How does a protein grip a surface where greasy side chains lie interleaved with charged and polar ones? Covering the first kind is rewarding, but stripping water from the second has a price unless new partners are supplied. That is the problem posed by a largely helical site on a PIN domain-containing protein from Bifidobacterium, and our binder is a nanobody.

The target sequence: MPSRLLLDTNVLIDYAVEGRPEHASADGLMRRIAVSDVLGHTTSGSLKDFYYLCRKPLGEPGCRELIRQFLILLTVLPVGQEECRNSAYSDEPDFEDGLIRAAAEQNDMDFIITRDSGAFTHSPVKSLTAARYLQLFR

The starting nanobody: QWQLVESGGGLVQAGGSLRLSCTASGFTISDNSFGWYRQTAGNEREWVAFISNGGSVRYADSVKGRFTISRDNAKNTVYLQMNSLKPEDTAVYYCAAYRPRELFVVHWGQGTPVTVSS

In silico complex, binder last:
């Protein structure tokens, strides 16, 4: 059965922008998603952050084009009042990371894919970098 | 195998014109959207112009009315016509392809330098 992965904003940027150190591993993971070898997910908040960070370097139309492509490849998980409340009352130091963790738990993700697994040390859903995931699950 | 090669850059006096070309090899461009970007030393790349696969165009405010992006799918080429050039337009210009349903979402060319002298 294919793994269910939740990708954070930085993984999306690493995929979209050549020349970033993690681009090759993000690209490799997205290739696995494109052939349905793994199931890729994100959140609307992560797409919003991607848009905010990428609209200047890529321009609004290029950034929008990439979001359309992400919507073809990835499923957007719901993040509503339950996830917001869960995060707001958690001991996690970052509210936004807590939203990602709550979404991953509520939707039965196997892994959160991130550049910073320290952000998810309290998460019952394990976190991995894209590179580490590709190493472990050849 | 997939390449974008920019050409047409050079030295031009203020008020002059240049036409940049971005020729693709290894793929046909008909399904792709494209952007032109520019970068000066020590700064981030900035967006200049965009053309969709359907021919819709958008421009950065700094170049509206002076630059025109166009495409010729038969020649596998995207163009940037730059008119009324200013010294502030001096930069290395890059094209980028946005590939729908492709694994390389943004693919960059190598760049072509443009110098606008006063």

All structures and effects here come from computation, with nothing measured by experiment. Residues are numbered sequentially along each chain, without an antibody numbering scheme. Each step mutates the baseline, the best design so far, and is compared with it.

Does the F50L variant enhance binding of the nanobody to the target?

Prediction: No, it greatly reduces modelled binding. The binder's Phe50, in CDR2, rests against target Pro61 and Gly62. The leucine variant yields no reliable pose, but a flat ring plausibly covers this stretch of helix better than a smaller, branched side chain. Phe50 stays.

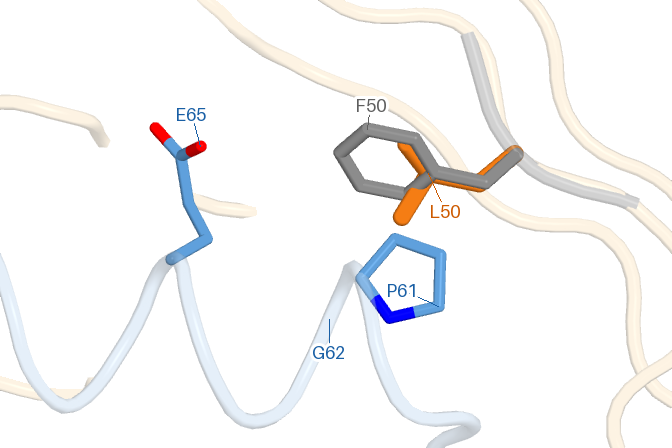
F50L laid onto the baseline pose near target Pro61, Gly62 and Glu65, with the old side chain gray, the new one orange and target residues blue. The close-ups each come from a single predicted structure, whose polar contacts are dashed; the text goes by what most predictions agree on, which may be fewer bonds.

What does S33Y do to the binder's affinity for the target?

Prediction: It lowers the computed affinity sharply. Ser33, in the binder's CDR1, only grazes target Glu65. With tyrosine the complex cannot be placed with confidence; perhaps there is too little room for a ring. We keep serine.

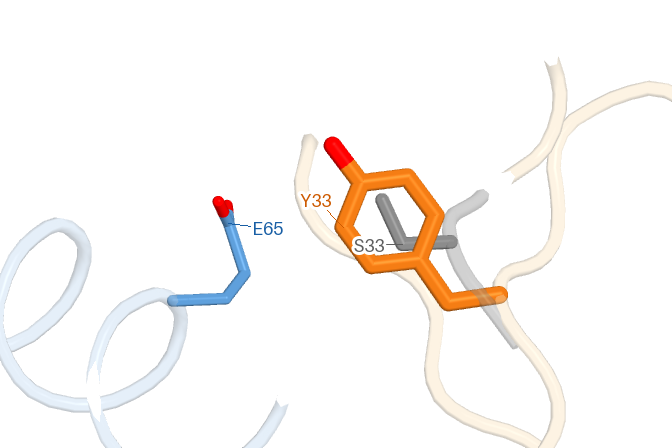
S33Y beside target Glu65.

Does S33F favour binding or disfavour it?

Prediction: It strongly disfavours binding in the model. Serine's light touch on target Glu65 again gives way to an uncertain pose, and the baseline stands. Since phenylalanine lacks tyrosine's hydroxyl, the bulk they share is the likelier trouble.

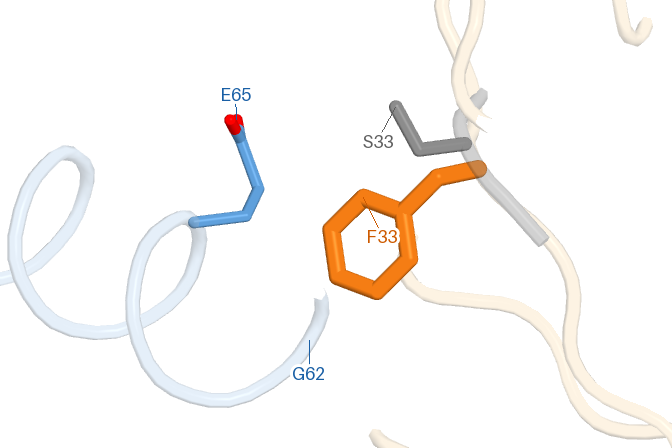
S33F with target Gly62 and Glu65.

Would someone kindly tell me whether Y98D improves the affinity of this binder?

Prediction: No, predicted affinity drops steeply. The binder's Tyr98, in CDR3, lies against target Gly62, Glu65 and Leu66. Aspartate gives no dependable structure, but it removes the ring and would bring a negative charge near Glu65, either of which could hurt. Tyrosine remains.

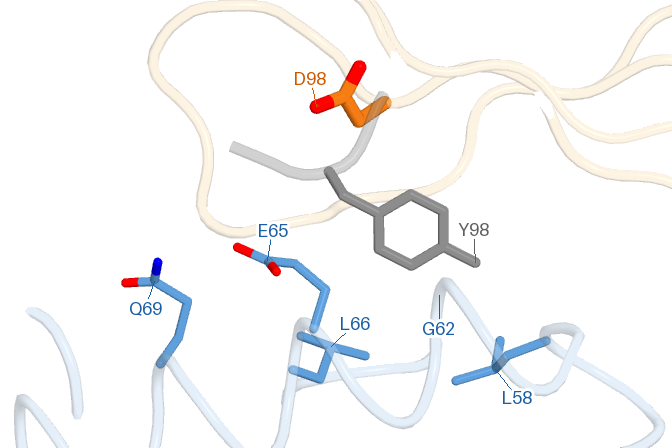
Y98D among target Gly62, Glu65 and Leu66.

Does the Y98Q variant enhance binding to the target?

Prediction: No, expected binding is much reduced, and the baseline holds. Glutamine is neutral, so charge repulsion cannot be the whole story at this position. Its pose is unresolved, but a flexible amide seems a poor substitute for a ring lying across target Gly62 and Leu66.

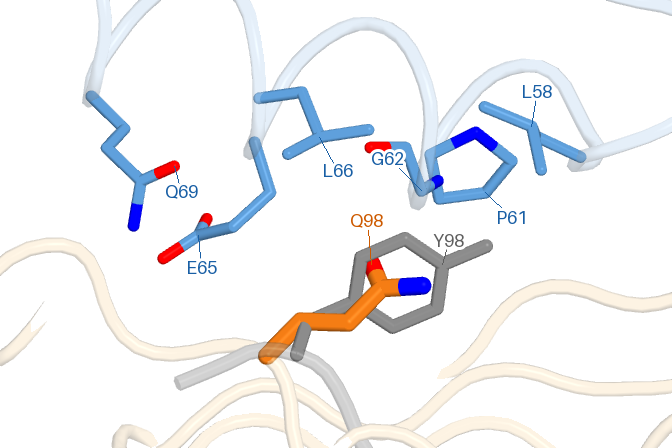
Y98Q with target Pro61, Gly62, Glu65 and Leu66.

What does Y98R do to affinity?

Prediction: It lowers modelled affinity by a wide margin. You might imagine arginine pairing with target Glu65, yet no trustworthy pose emerges to support that. An opposite charge apparently cannot repay the loss of tyrosine's packing, and the mutation is dropped.

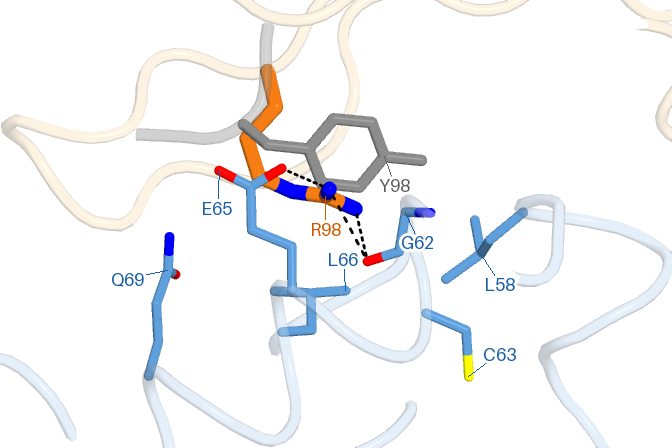
Y98R near target Gly62, Cys63, Glu65 and Leu66.

Does F104W favour binding or disfavour it?

Prediction: It disfavours computed binding. In the baseline, the binder's CDR3 residue Phe104 leans on target Arg31. Tryptophan often stacks well against arginine, but here its placement is uncertain, and the larger ring may be harder to accommodate. Phenylalanine is retained.

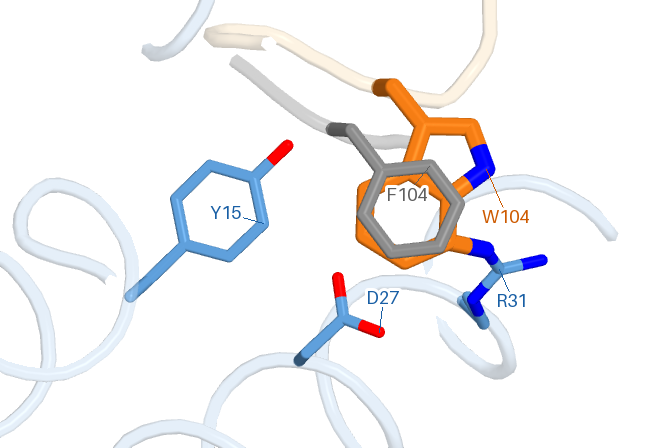
F104W with target Tyr15, Asp27 and Arg31.

I'd be much obliged if you could tell me whether Y98L improves affinity.

Prediction: No, expected affinity drops, though less than with the polar replacements, so Tyr98 stays. We have no firm pose to inspect. Leucine may preserve some nonpolar contact with target Leu66 while lacking the broad face of a ring.

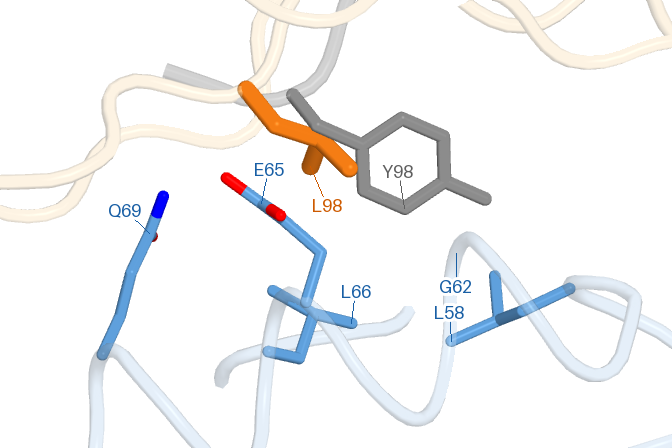
Y98L beside target Gly62, Glu65 and Leu66.

Does the R99G variant enhance binding?

Prediction: No, it reduces predicted binding severely and is set aside. The binder's Arg99, in CDR3, makes a backbone hydrogen bond to target Gln69. Glycine could in principle do the same, yet the variant has no settled pose. Its extra freedom may make the loop costlier to hold in shape.

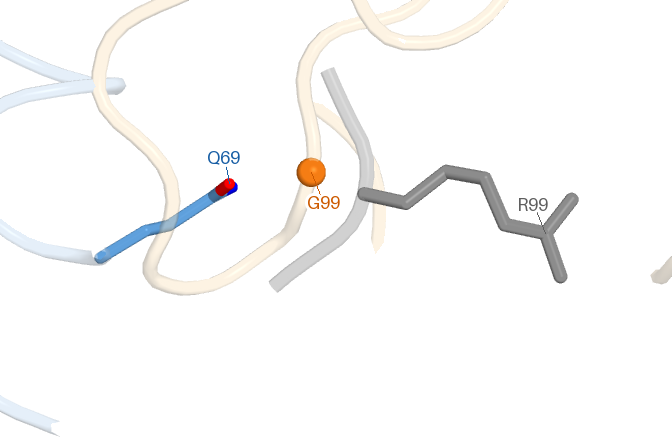
R99G laid onto the baseline pose, next to target Gln69.

What does F104K do to the binder's affinity?

Prediction: It lowers the computed affinity drastically. Lysine removes the ring that meets target Arg31 and could put like charges side by side. That remains an inference, since the variant cannot be positioned reliably. The baseline is unchanged.

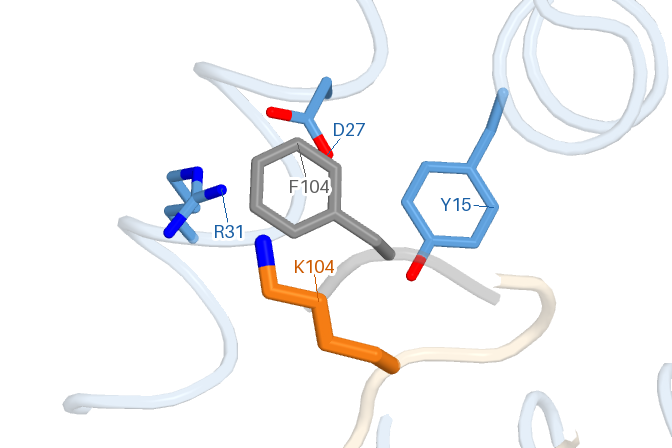
F104K near target Tyr15, Asp27 and Arg31.

Does Y98N favour binding or disfavour it?

Prediction: It heavily disfavours modelled binding, so we keep the starting design. Asparagine is short and polar, and probably cannot span target Gly62, Glu65 and Leu66 as tyrosine does. No convincing arrangement of the complex is found.

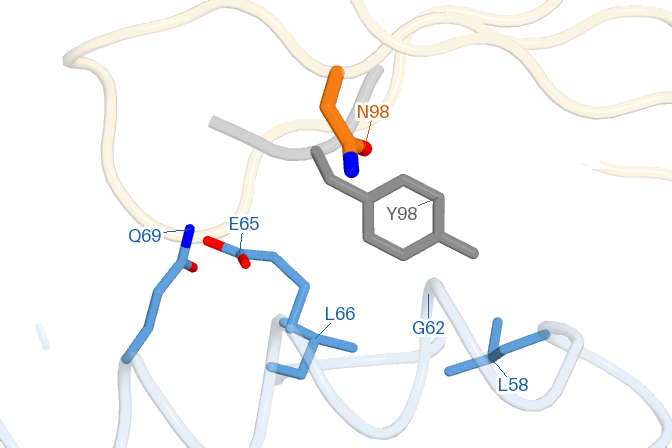
Y98N among target Gly62, Glu65 and Leu66.

Could you please tell me whether Y98F+P100L improves affinity for the target?

Prediction: Yes, predicted affinity improves, and the pair enters the baseline. The binder's Phe98 keeps the packing against target Gly62, Glu65 and Leu66, so those contacts do not need the hydroxyl. Nearby in CDR3, Pro100 only brushes target Gln69, whereas Leu100 settles against target Glu65. Leucine may add buried surface, and removing proline may let the loop rearrange. Because the mutations arrive together, neither can claim the gain alone.

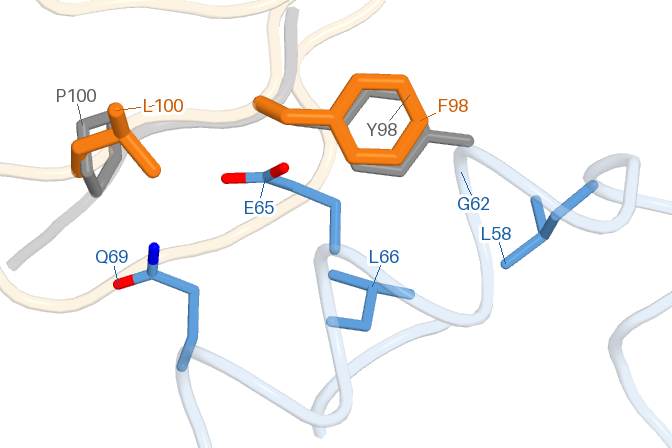
Y98F+P100L with target Gly62, Glu65, Leu66 and Gln69.

Does the V105G variant enhance binding to the target?

Prediction: Yes, it enhances computed binding and is carried forward. The binder's Val105, in CDR3, sits against target Tyr15 and Leu66 in the starting design, but in the present baseline it merely skims Tyr15, Glu18, His23 and Asp27. Gly105 instead makes backbone hydrogen bonds to target Tyr15 and Gln69. Meanwhile the binder's Phe104 trades contact with target Leu66 for Ile72. Shedding an underused side chain probably lets the main chain turn and approach these polar partners.

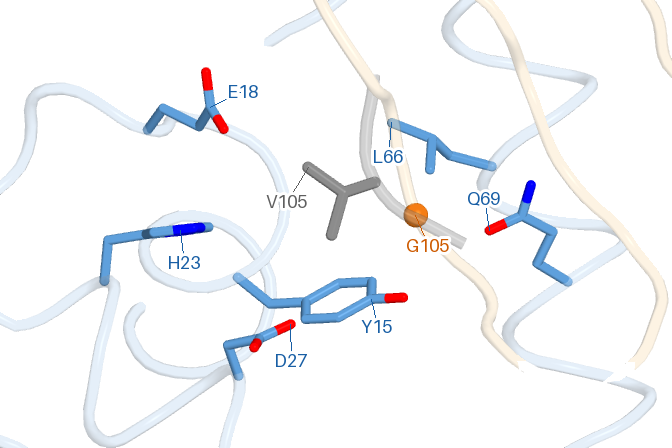
V105G among target Tyr15, Glu18, His23, Asp27, Leu66 and Gln69.

What does R99P do to the binder's affinity?

Prediction: It raises expected affinity, and proline joins the baseline. The backbone hydrogen bond to target Gln69 survives, and the new contacts appear elsewhere: binder Ser33 hydrogen bonds to target Glu65, and binder Leu100 gains packing against target Arg68 and Gln69. Recall glycine here, on an earlier baseline. Both mutations remove arginine's charge, but glycine loosens a backbone while proline restrains it, which suggests that this position serves to shape the loop.

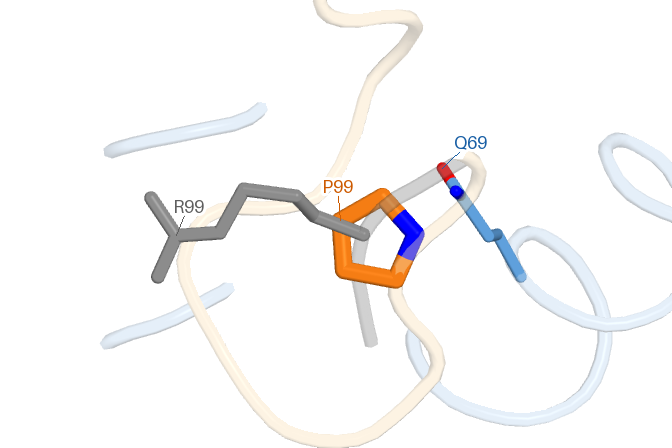
R99P beside target Gln69.

Does F98N favour binding or disfavour it?

Prediction: It strongly disfavours binding in the model, and Phe98 stays. The ring covering target Gly62, Glu65 and Leu66 is gone, and the pose becomes doubtful. Even with its neighbours changed, this position appears to need an aromatic face.

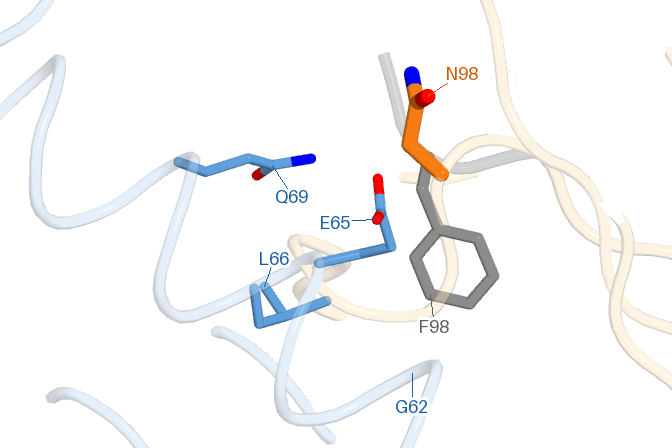
F98N laid onto the baseline pose, with target Gly62, Glu65, Leu66 and Gln69.

I'd be obliged if someone could say whether F104H improves affinity.

Prediction: No, modelled affinity drops. By now the binder's Phe104 nestles against target Gln69, Ile72 and Leu73, with a backbone hydrogen bond to Tyr15. His104 instead hydrogen bonds to target Arg31, and binder Leu100 loses its hold on target Arg68, Gln69 and Ile72. Binder Phe50 and Leu103 pick up target Gly62 and Ala34 respectively, apparently too little in return. The more polar ring seems to draw the loop off a hydrophobic patch, and we keep phenylalanine.

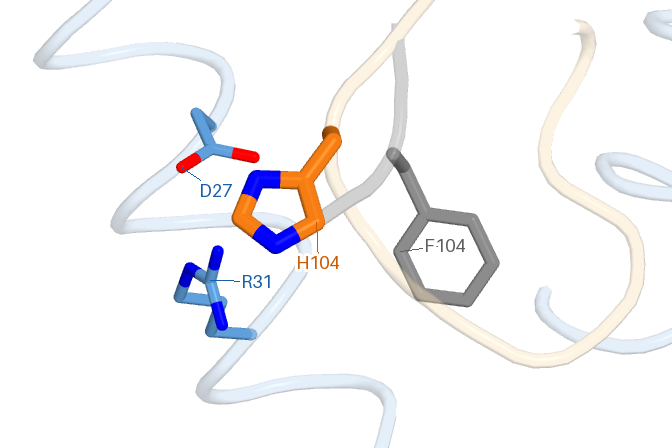
F104H with the baseline binder laid onto the new pose, near target Asp27 and Arg31.

The best design is therefore Y98F+R99P+P100L+V105G. It is predicted to bind far better than the start, and its interface is modelled with confidence.

Its sequence: QWQLVESGGGLVQAGGSLRLSCTASGFTISDNSFGWYRQTAGNEREWVAFISNGGSVRYADSVKGRFTISRDNAKNTVYLQMNSLKPEDTAVYYCAAFPLRELFGVHWGQGTPVTVSS

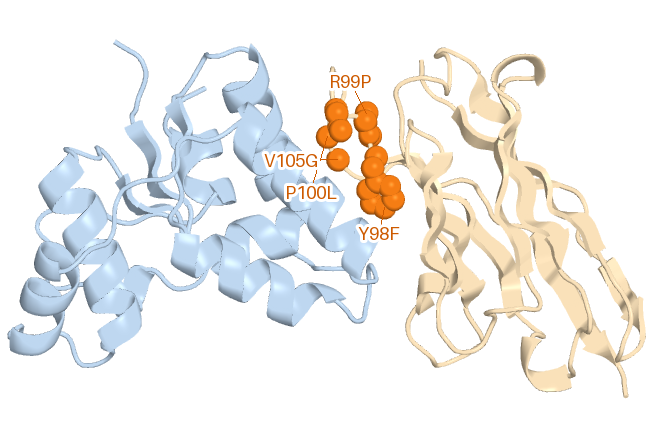
The whole final complex, with the target pale blue, the binder pale orange and the side chains that differ from the start as orange spheres.

So what does this target want from a binder? The predictions favour an aromatic ring at binder position 98, over target Gly62, Glu65 and Leu66, and phenylalanines at 50, against target Pro61, and at 104, against target Gln69, Ile72 and Leu73. They favour a CDR3 whose backbone can reach target Tyr15 and Gln69, with rigid proline at 99 and glycine at 105. Leucine at 100 lies along target Arg68, Gln69 and Ile72, though its benefit is never tested alone, and a small serine at 33 suits target Glu65.

Other binder residues complete the modelled interface without being varied: Tyr37 hydrogen bonds to the backbone of target Leu58, Trp47 covers target Gly59 and Pro61, Arg58 forms a salt bridge with target Glu60, and Val106 meets target Leu66. On the binder, the predictions argue against bulky rings at 33, leucine at 50, charged, amide or leucine side chains at 98, glycine at 99, and tryptophan, histidine or lysine at 104.